# Reading substitutions in a minibinder for a FluMu domain protein

The target is Mu-like prophage FluMu N-terminal domain-containing protein, from Hyphomicrobiales: MSQIQIICSKPGIRRNGIENPASAIYPADRWTPEQLQAFKADPAFIVQEVGSGGVKLTGVDFDTAVAAEVQKQVEGITSALQTSFNAKVAEAATERVANLQADHDNALDALGKKLEAAEAEILILKAAPAPAPTTAPVSDASGTEPVAEPEKAKTAPKK

The starting binder has 93 residues: SNHSRLSKKLQRRLQEVMKIQMALFGSKEERRMIRRLRRRVRRRYGKKLFMLIDPEEGIIIIIIVDKNGNAELFMVKRKNLRRVLRMLEEIYQ

Co-folded model of the target and the binder:
């Protein structure tokens, strides 16, 4: 059940048949809609619904009720700060993982290119004519096939 | 028994919470208004002013505590904060 708080900047001023205190909380049905509109239209007044958001002051111990509300707010602030911190840590961690993955991928790509080059070189060396029983391995001289090794020159053993 | 009193321990906790909340959520102008009002309320009336902000609920609780620990509460929607602070300055002139 909601209640209505009326805040008055000029305590004691008479409006809607009463002398208004600085703050008072009323049952929702205390004022007619016409009376509420009169309060709302006056810049000396603020009219607010306060049902579920208020500090409960009924019961045995006001200090306990306020302490409970303060504790609730401390817990809420702490939770919000923890959530914000956790979100920032998670975001930073995600960024670092992405950067590391990119670096890893680049390193793998670079190694892959080196491997392909090495494999190509091996194929070139394997295609080079075998030297006639251990004469010069011309493939050591350069690395390009047109450099030195016509097949005809290497295939003329005498033998 | 007088169940309207706030203990010194609770008042210290309120002050600590208020400082954190004002640093995180209060505008420069709002901080000035609150500092000015707190000083006036203390000096002219011997009362302490505290404020609790719940940014998720959009509700602000202003608590004014006299020297005996008796508390008056103002529940304020965030959009009305500056207006209520000005009204309190009129009340505690």
């Amino acid at each position: 059940m909601s209640q209505i708080q009326i805040i008055c900047s000029k305590p004691g001023i008479r409006r809607n048949g009463i002398e208004n205190p600085a703050s008072a909380i009323y049952p929702a049905d205390r004022w007619t809609p016409e009376q509420l509109q009169a309060f709302k239209a006056d810049p000396a007044f603020i009219v607010q619904e306060v049902g579920s958001g208020g500090v409960k002051l009924t019961g045995v111990d006001f200090d306990t009720a306020v302490a409970a509300e303060v504790q609730k707010q401390v817990e809420g602030i702490t939770s919000a700060l923890q959530t914000s911190f956790n979100a920032k840590v998670a975001e930073a961690a995600t960024e670092r993982v992405a950067n590391l993955q990119a670096d890893h991928d680049n390193a793998l790509d670079a190694l892959g290119k080196k491997l392909e080059a090495a494999e190509a070189e091996i194929l070139i060396l394997k295609a080079a004519p075998a030297p006639a029983p251990t004469t010069a391995p011309v493939s050591d001289a350069s690395g390009t096939e047109p450099v030195a090794e016509p097949e005809k020159a290497k295939t003329a053993p005498k033998k | 028994s007088n169940h309207s009193r706030l203990s010194k321990k609770l008042q210290r906790r309120l002050q600590e919470v208020m400082k954190i909340q004002m640093a995180l959520f209060g505008s420069k102008e709002e901080r000035r208004m609150i500092r000015r009002l707190r000083r006036r309320v203390r000096r002219r009336y011997g009362k302490k002013l505290f404020m609790l902000i719940d940014p998720e609920e959009g509700i602000i609780i202003i608590i004014i505590v006299d020297k005996n620990g008796n508390a008056e509460l103002f529940m304020v929607k965030r959009k009305n904060l500056r207006r209520v602070l000005r009204m309190l300055e009129e009340i505690y002139q």

The target site has two parts. Its strands and loops offer backbone hydrogen bonds beside nonpolar Ile7, Ile25 and Ile46, while a helical stretch presents Phe62, Val66, Val70 and Ile77. Every structure and binding outcome described here is computed rather than measured.

Each candidate makes substitutions in the template, the best binder so far.

## Leucine 6 to valine

Binder Leu6 lies in the first strand. Does shortening it matter?

Prediction: The modelled interaction is about the same, and the template stays. Valine loses target Val66 but still rests against target Phe62, suggesting that the aromatic ring is the more important partner.

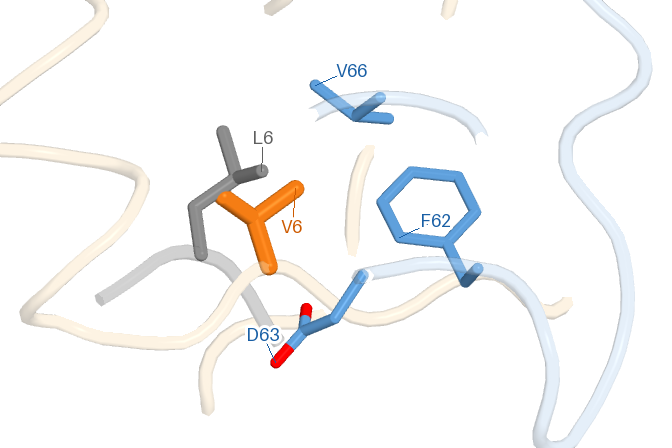
Leucine 6 to valine, with the old side chain gray, the new one orange, and target Phe62, Asp63 and Val66 blue. In every panel, a dashed line is a polar contact in that particular model; the description keeps to bonds found in a majority of the models.

## Serine 4 to tyrosine

What does a large aromatic residue do in the same strand?

Prediction: This candidate far outperforms the template in silico and replaces it. Both residues meet target Phe62, but tyrosine probably covers more of its ring. Binder Ser7 also gains a hydrogen bond to target Asp63, and binder Arg13 reaches target Val70.

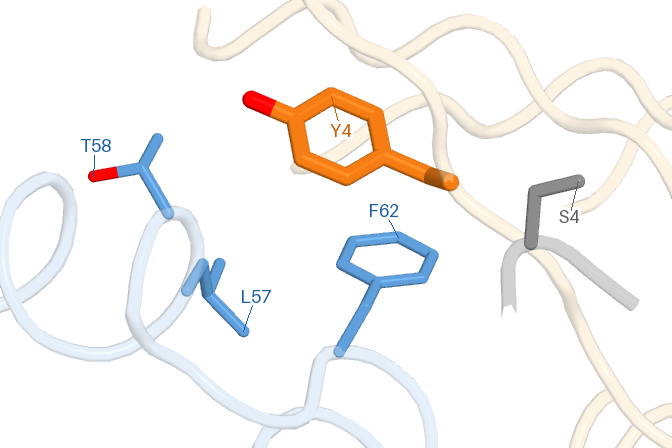
Serine 4 to tyrosine near target Leu57 and Phe62, with the old binder overlaid on the new pose.

## Leucine 6 to arginine

With Tyr4 in place, how does the binder respond to a charge at position 6?

Prediction: The modelled interaction gets much weaker. Arginine leaves target Phe62 and Val66 and only grazes Asp63, while binder Tyr4 and Ser7 lose their partners. A charged group seems poorly suited to this nonpolar patch.

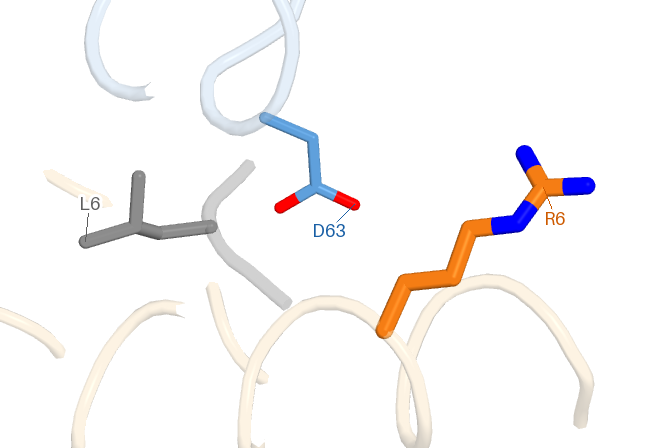
Leucine 6 to arginine near target Asp63, with the old binder overlaid on the new pose.

## Phenylalanine 74 to tryptophan and valine 76 to isoleucine

The binder's fourth strand runs along the target's strands. What if these side chains grow?

Prediction: The pair is predicted to destabilize the complex greatly. Tryptophan keeps target Ile7 and Ser23 but loses Ala22, while isoleucine sits more firmly on target Gln48. Neighboring binder residues lose target Ile25, so added bulk may disturb the fit, though neither substitution can be blamed alone.

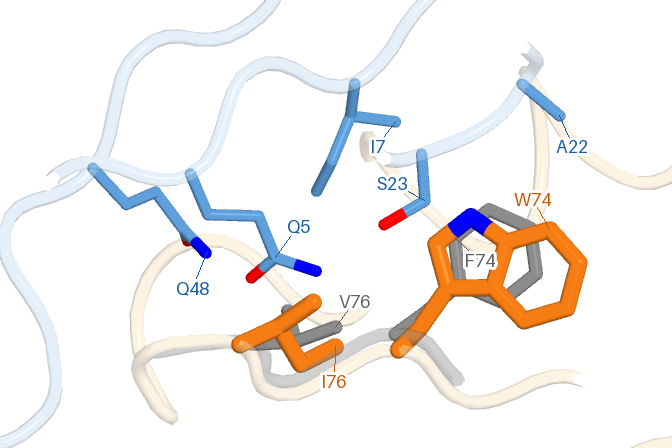
Phenylalanine 74 to tryptophan and valine 76 to isoleucine, with target Ile7, Ala22, Ser23 and Gln48.

## Arginine 5 to threonine and phenylalanine 25 to tyrosine

What follows from removing a charge in the binder's first strand and adding a hydroxyl in its first helix?

Prediction: The modelled interaction gets stronger, and both substitutions enter the template. Position 5 only brushes target Phe62 and Asp63, before and after. Position 25, formerly without a steady partner, now skims target Gly76 and Ala80. These faint contacts do not explain the gain.

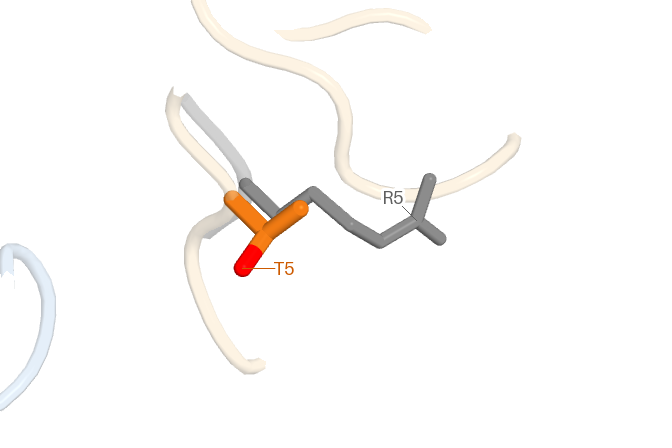
Arginine 5 to threonine, with no target residue near enough to draw.

## Isoleucine 53 to glutamine and asparagine 80 to phenylalanine

One substitution makes the binder's second strand more polar, and the other puts a ring in a loop. What is the net effect?

Prediction: The candidate performs on a par with the template in silico and is not kept. Position 53 stays marginal to target Gln73. Phenylalanine trades a hydrogen bond to target Gln48 for packing against that residue and target Ile46, possibly an even exchange.

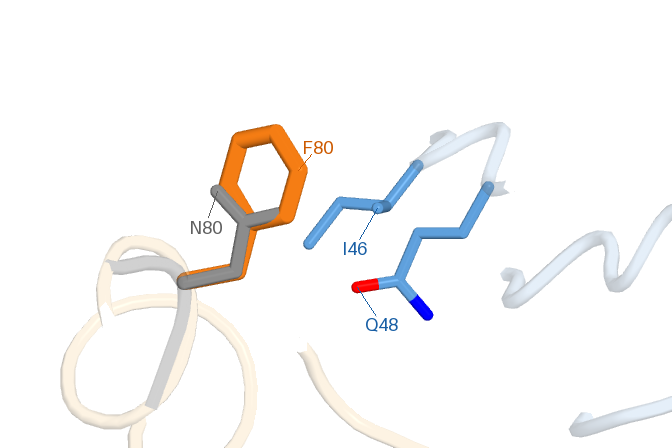
Asparagine 80 to phenylalanine beside target Ile46 and Gln48.

## Leucine 24 to methionine

Does a more flexible side chain in the binder's first helix make a difference?

Prediction: Computed stability hardly changes, so leucine stays. Methionine holds target Ile77 but releases Leu81. Contacts gained elsewhere, including binder Met75 with target Ile25, may compensate.

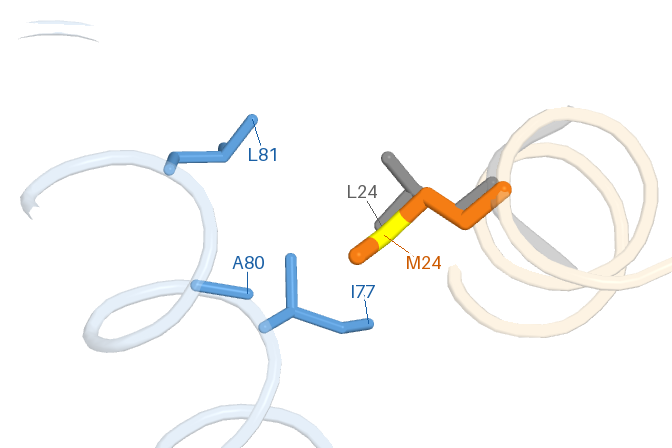
Leucine 24 to methionine beside target Ile77, Ala80 and Leu81.

## Leucine 52 to phenylalanine

How does an aromatic ring fare in the binder's second strand?

Prediction: It underperforms in silico. Leucine lies against target Glu69, Val70 and Gln73, whereas phenylalanine misses Val70, the nonpolar member of that group. Binder Asp54 also loses its hydrogen bond to target Gln73, suggesting that the flat ring fits this helix less well.

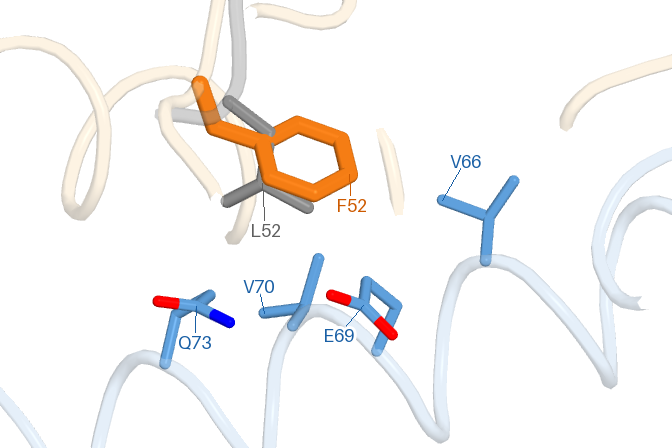
Leucine 52 to phenylalanine beside target Glu69, Val70 and Gln73.

## Lysine 77 to valine

What happens when the binder's fourth strand exchanges a charge for a short, branched side chain?

Prediction: The modelled interaction holds level, and the template is unchanged. Valine preserves the backbone hydrogen bond to target Gln48 and adds packing there. That bond needs no particular side chain, which may explain the tolerance.

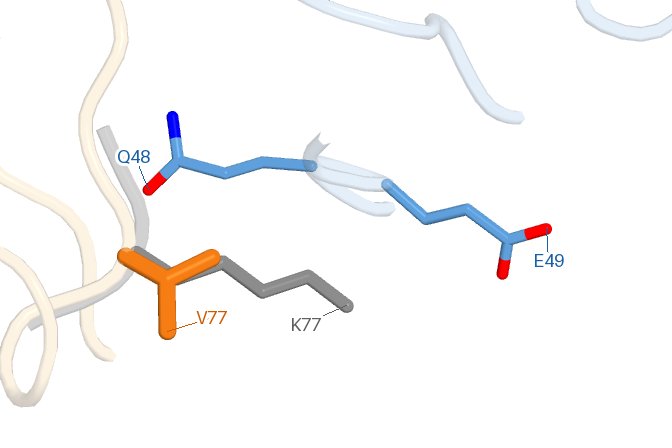
Lysine 77 to valine beside target Gln48 and Glu49.

## Leucine 6 to proline

What does a cyclic, nonpolar residue do at binder position 6?

Prediction: Proline is predicted to destabilize the complex severely. Packing against target Phe62 and Val66 disappears, as does a hydrogen bond from binder Ser7 to target Asp63. Proline's constrained backbone may distort the strand. Like arginine, and unlike the tolerated valine, it gives up target Phe62.

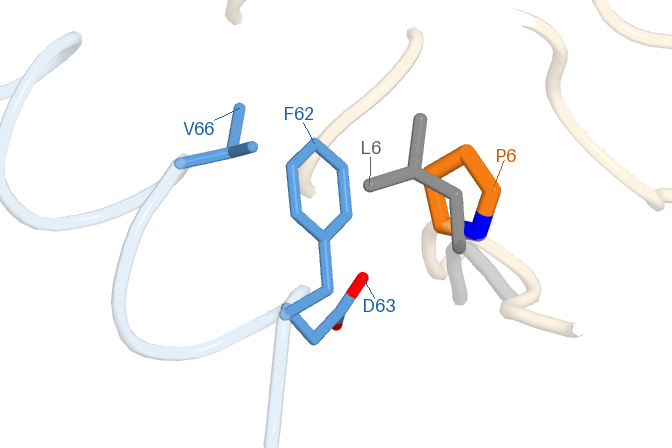
Leucine 6 to proline beside target Phe62, Asp63 and Val66.

## Methionine 87 to alanine

Binder Met87 projects from the third helix. What if it is cut back to a methyl group?

Prediction: Alanine outperforms methionine in silico and joins the template. Methionine presses on target Ser9, Ala44, Phe45 and Ile46, while alanine only just reaches target Ile7, Ser9 and Ile46. Elsewhere, binder Tyr4 gains target Leu57 and binder Ala71 gains target Phe62, though other contacts lapse. Less bulk perhaps lets the whole binder settle better.

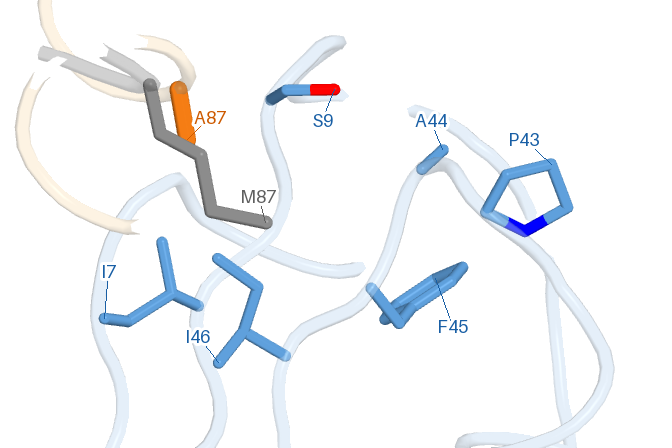
Methionine 87 to alanine among target Ile7, Ser9, Ala44, Phe45 and Ile46.

## Valine 84 to glutamate

How does an acidic residue fare a turn earlier in that helix?

Prediction: It underperforms by a wide margin in silico. Valine nestles against target Ile7 and Ile46, where burying a charge would probably be costly. The candidate has no reliably modelled placement, so its contacts are unknown.

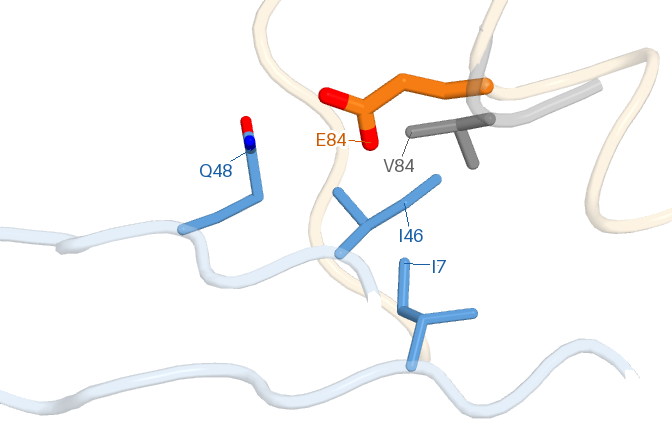
Valine 84 to glutamate, overlaid on the earlier design's pose near target Ile7, Ile46 and Gln48.

## Glutamate 72 to phenylalanine and glutamate 90 to isoleucine

What if acidic residues in the binder's fourth strand and third helix turn nonpolar?

Prediction: The modelled interaction becomes far weaker. Phenylalanine makes fuller contact with target Ala22 and Ser23, but isoleucine cannot keep glutamate's hydrogen bond to target Ser9. Binder Arg83 also loses its bond to the backbone of target Phe45. These polar losses may outweigh the packing, although the substitutions are not tested separately.

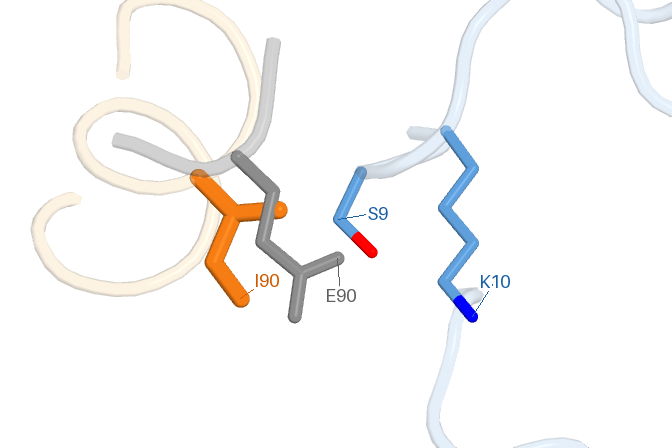
Glutamate 90 to isoleucine beside target Ser9 and Lys10.

## Glutamate 57 to lysine and methionine 75 to isoleucine

How does a charge reversal in a binder loop combine with branching in the fourth strand?

Prediction: Together they are predicted to destabilize the complex sharply. Lysine bonds to the backbone of target Gly53 but sits near the like charge of target Lys72. Isoleucine keeps target Val50 while losing Ile25, Gly54 and Val55. Repulsion, lost packing or both could be responsible.

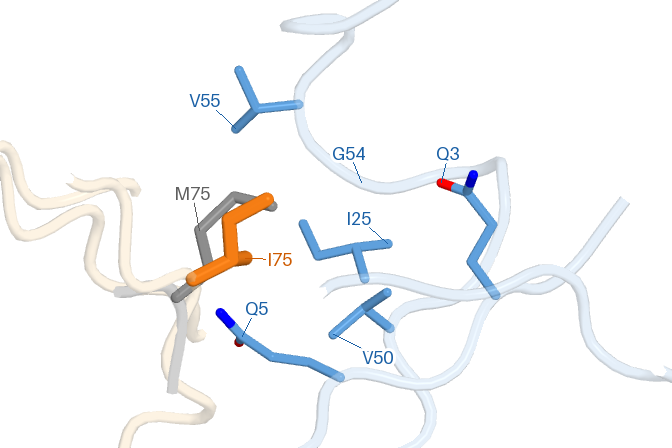
Methionine 75 to isoleucine among target Ile25, Val50, Gly54 and Val55.

## Methionine 75 to tyrosine

And what if binder position 75 alone changes, to an aromatic residue?

Prediction: This candidate greatly underperforms in silico. Tyrosine retains target Ile25 and Val50, and hydrogen bonds form to target Gln48 and the Val55 backbone. Yet, like isoleucine, it loses packing against target Gly54 and Val55. Flexible, unbranched methionine may follow this surface more closely.

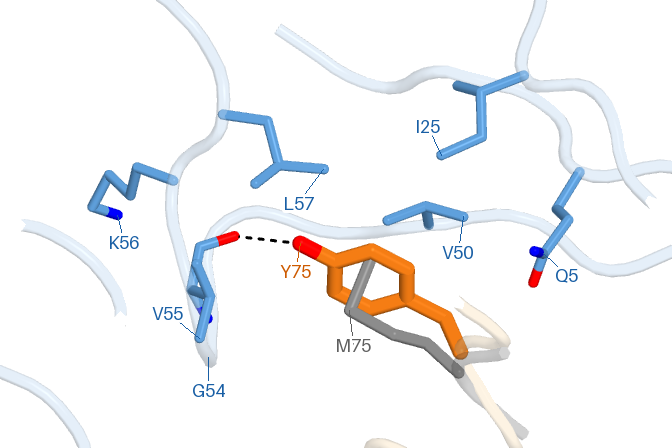
Methionine 75 to tyrosine among target Ile25, Val50, Gly54 and Val55.

## Valine 17 to methionine and alanine 71 to methionine

What do longer side chains do in the binder's first helix and fourth strand?

Prediction: The modelled interaction gets much weaker, and the binder shifts. Position 17, previously in light contact, now leans on target Ile77 and Leu81, while position 71 moves from target Phe62 to Val66. Binder Tyr4 and Leu6 also lose target Phe62. Either methionine might push the binder off that ring.

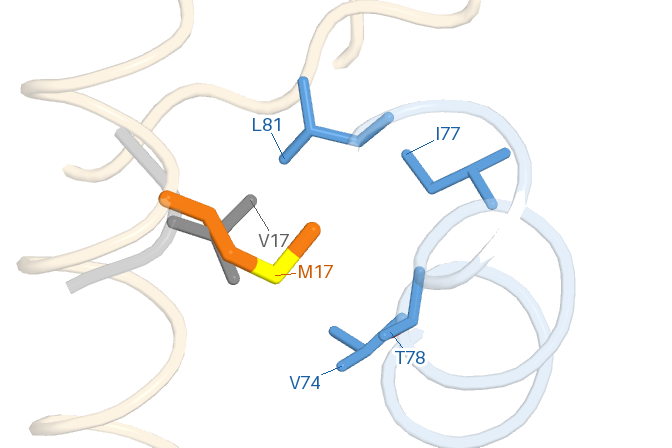
Valine 17 to methionine near target Ile77 and Leu81, with the old binder overlaid on the new pose.

## The resulting design and the target's preferences

The best design carries serine 4 to tyrosine, arginine 5 to threonine, phenylalanine 25 to tyrosine and methionine 87 to alanine. It far outperforms the start in silico, with a confidently predicted interface.

Its sequence: SNHYTLSKKLQRRLQEVMKIQMALYGSKEERRMIRRLRRRVRRRYGKKLFMLIDPEEGIIIIIIVDKNGNAELFMVKRKNLRRVLRALEEIYQ

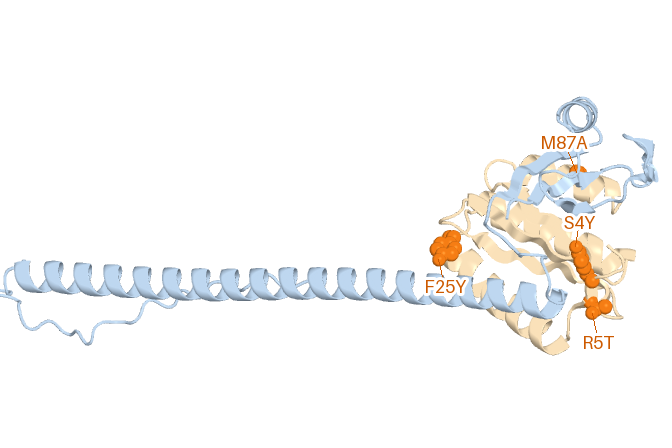
The final complex, with the target pale blue, the binder pale orange and side chains that differ from the start as orange spheres.

Along the target's helix, the predictions favor surrounding Phe62 with an aromatic residue at binder position 4, leucine or valine at 6, and probably a small residue at 71. Binder Ser7 bonds to target Asp63, binder Leu52 fits target Val70, and leucine or methionine at binder position 24 covers target Ile77.

Along the target's strands, they favor binder Phe74 and flexible Met75, backbone hydrogen bonds from the fourth strand, nonpolar Val84 and small Ala87, with binder Arg83 and Glu90 supplying polar contacts.

They argue against arginine or proline at binder position 6, an acid at 84, and aromatic rings at 52 or 75. Above all, they disfavor substitutions that draw the binder away from target Phe62, even when new contacts form elsewhere.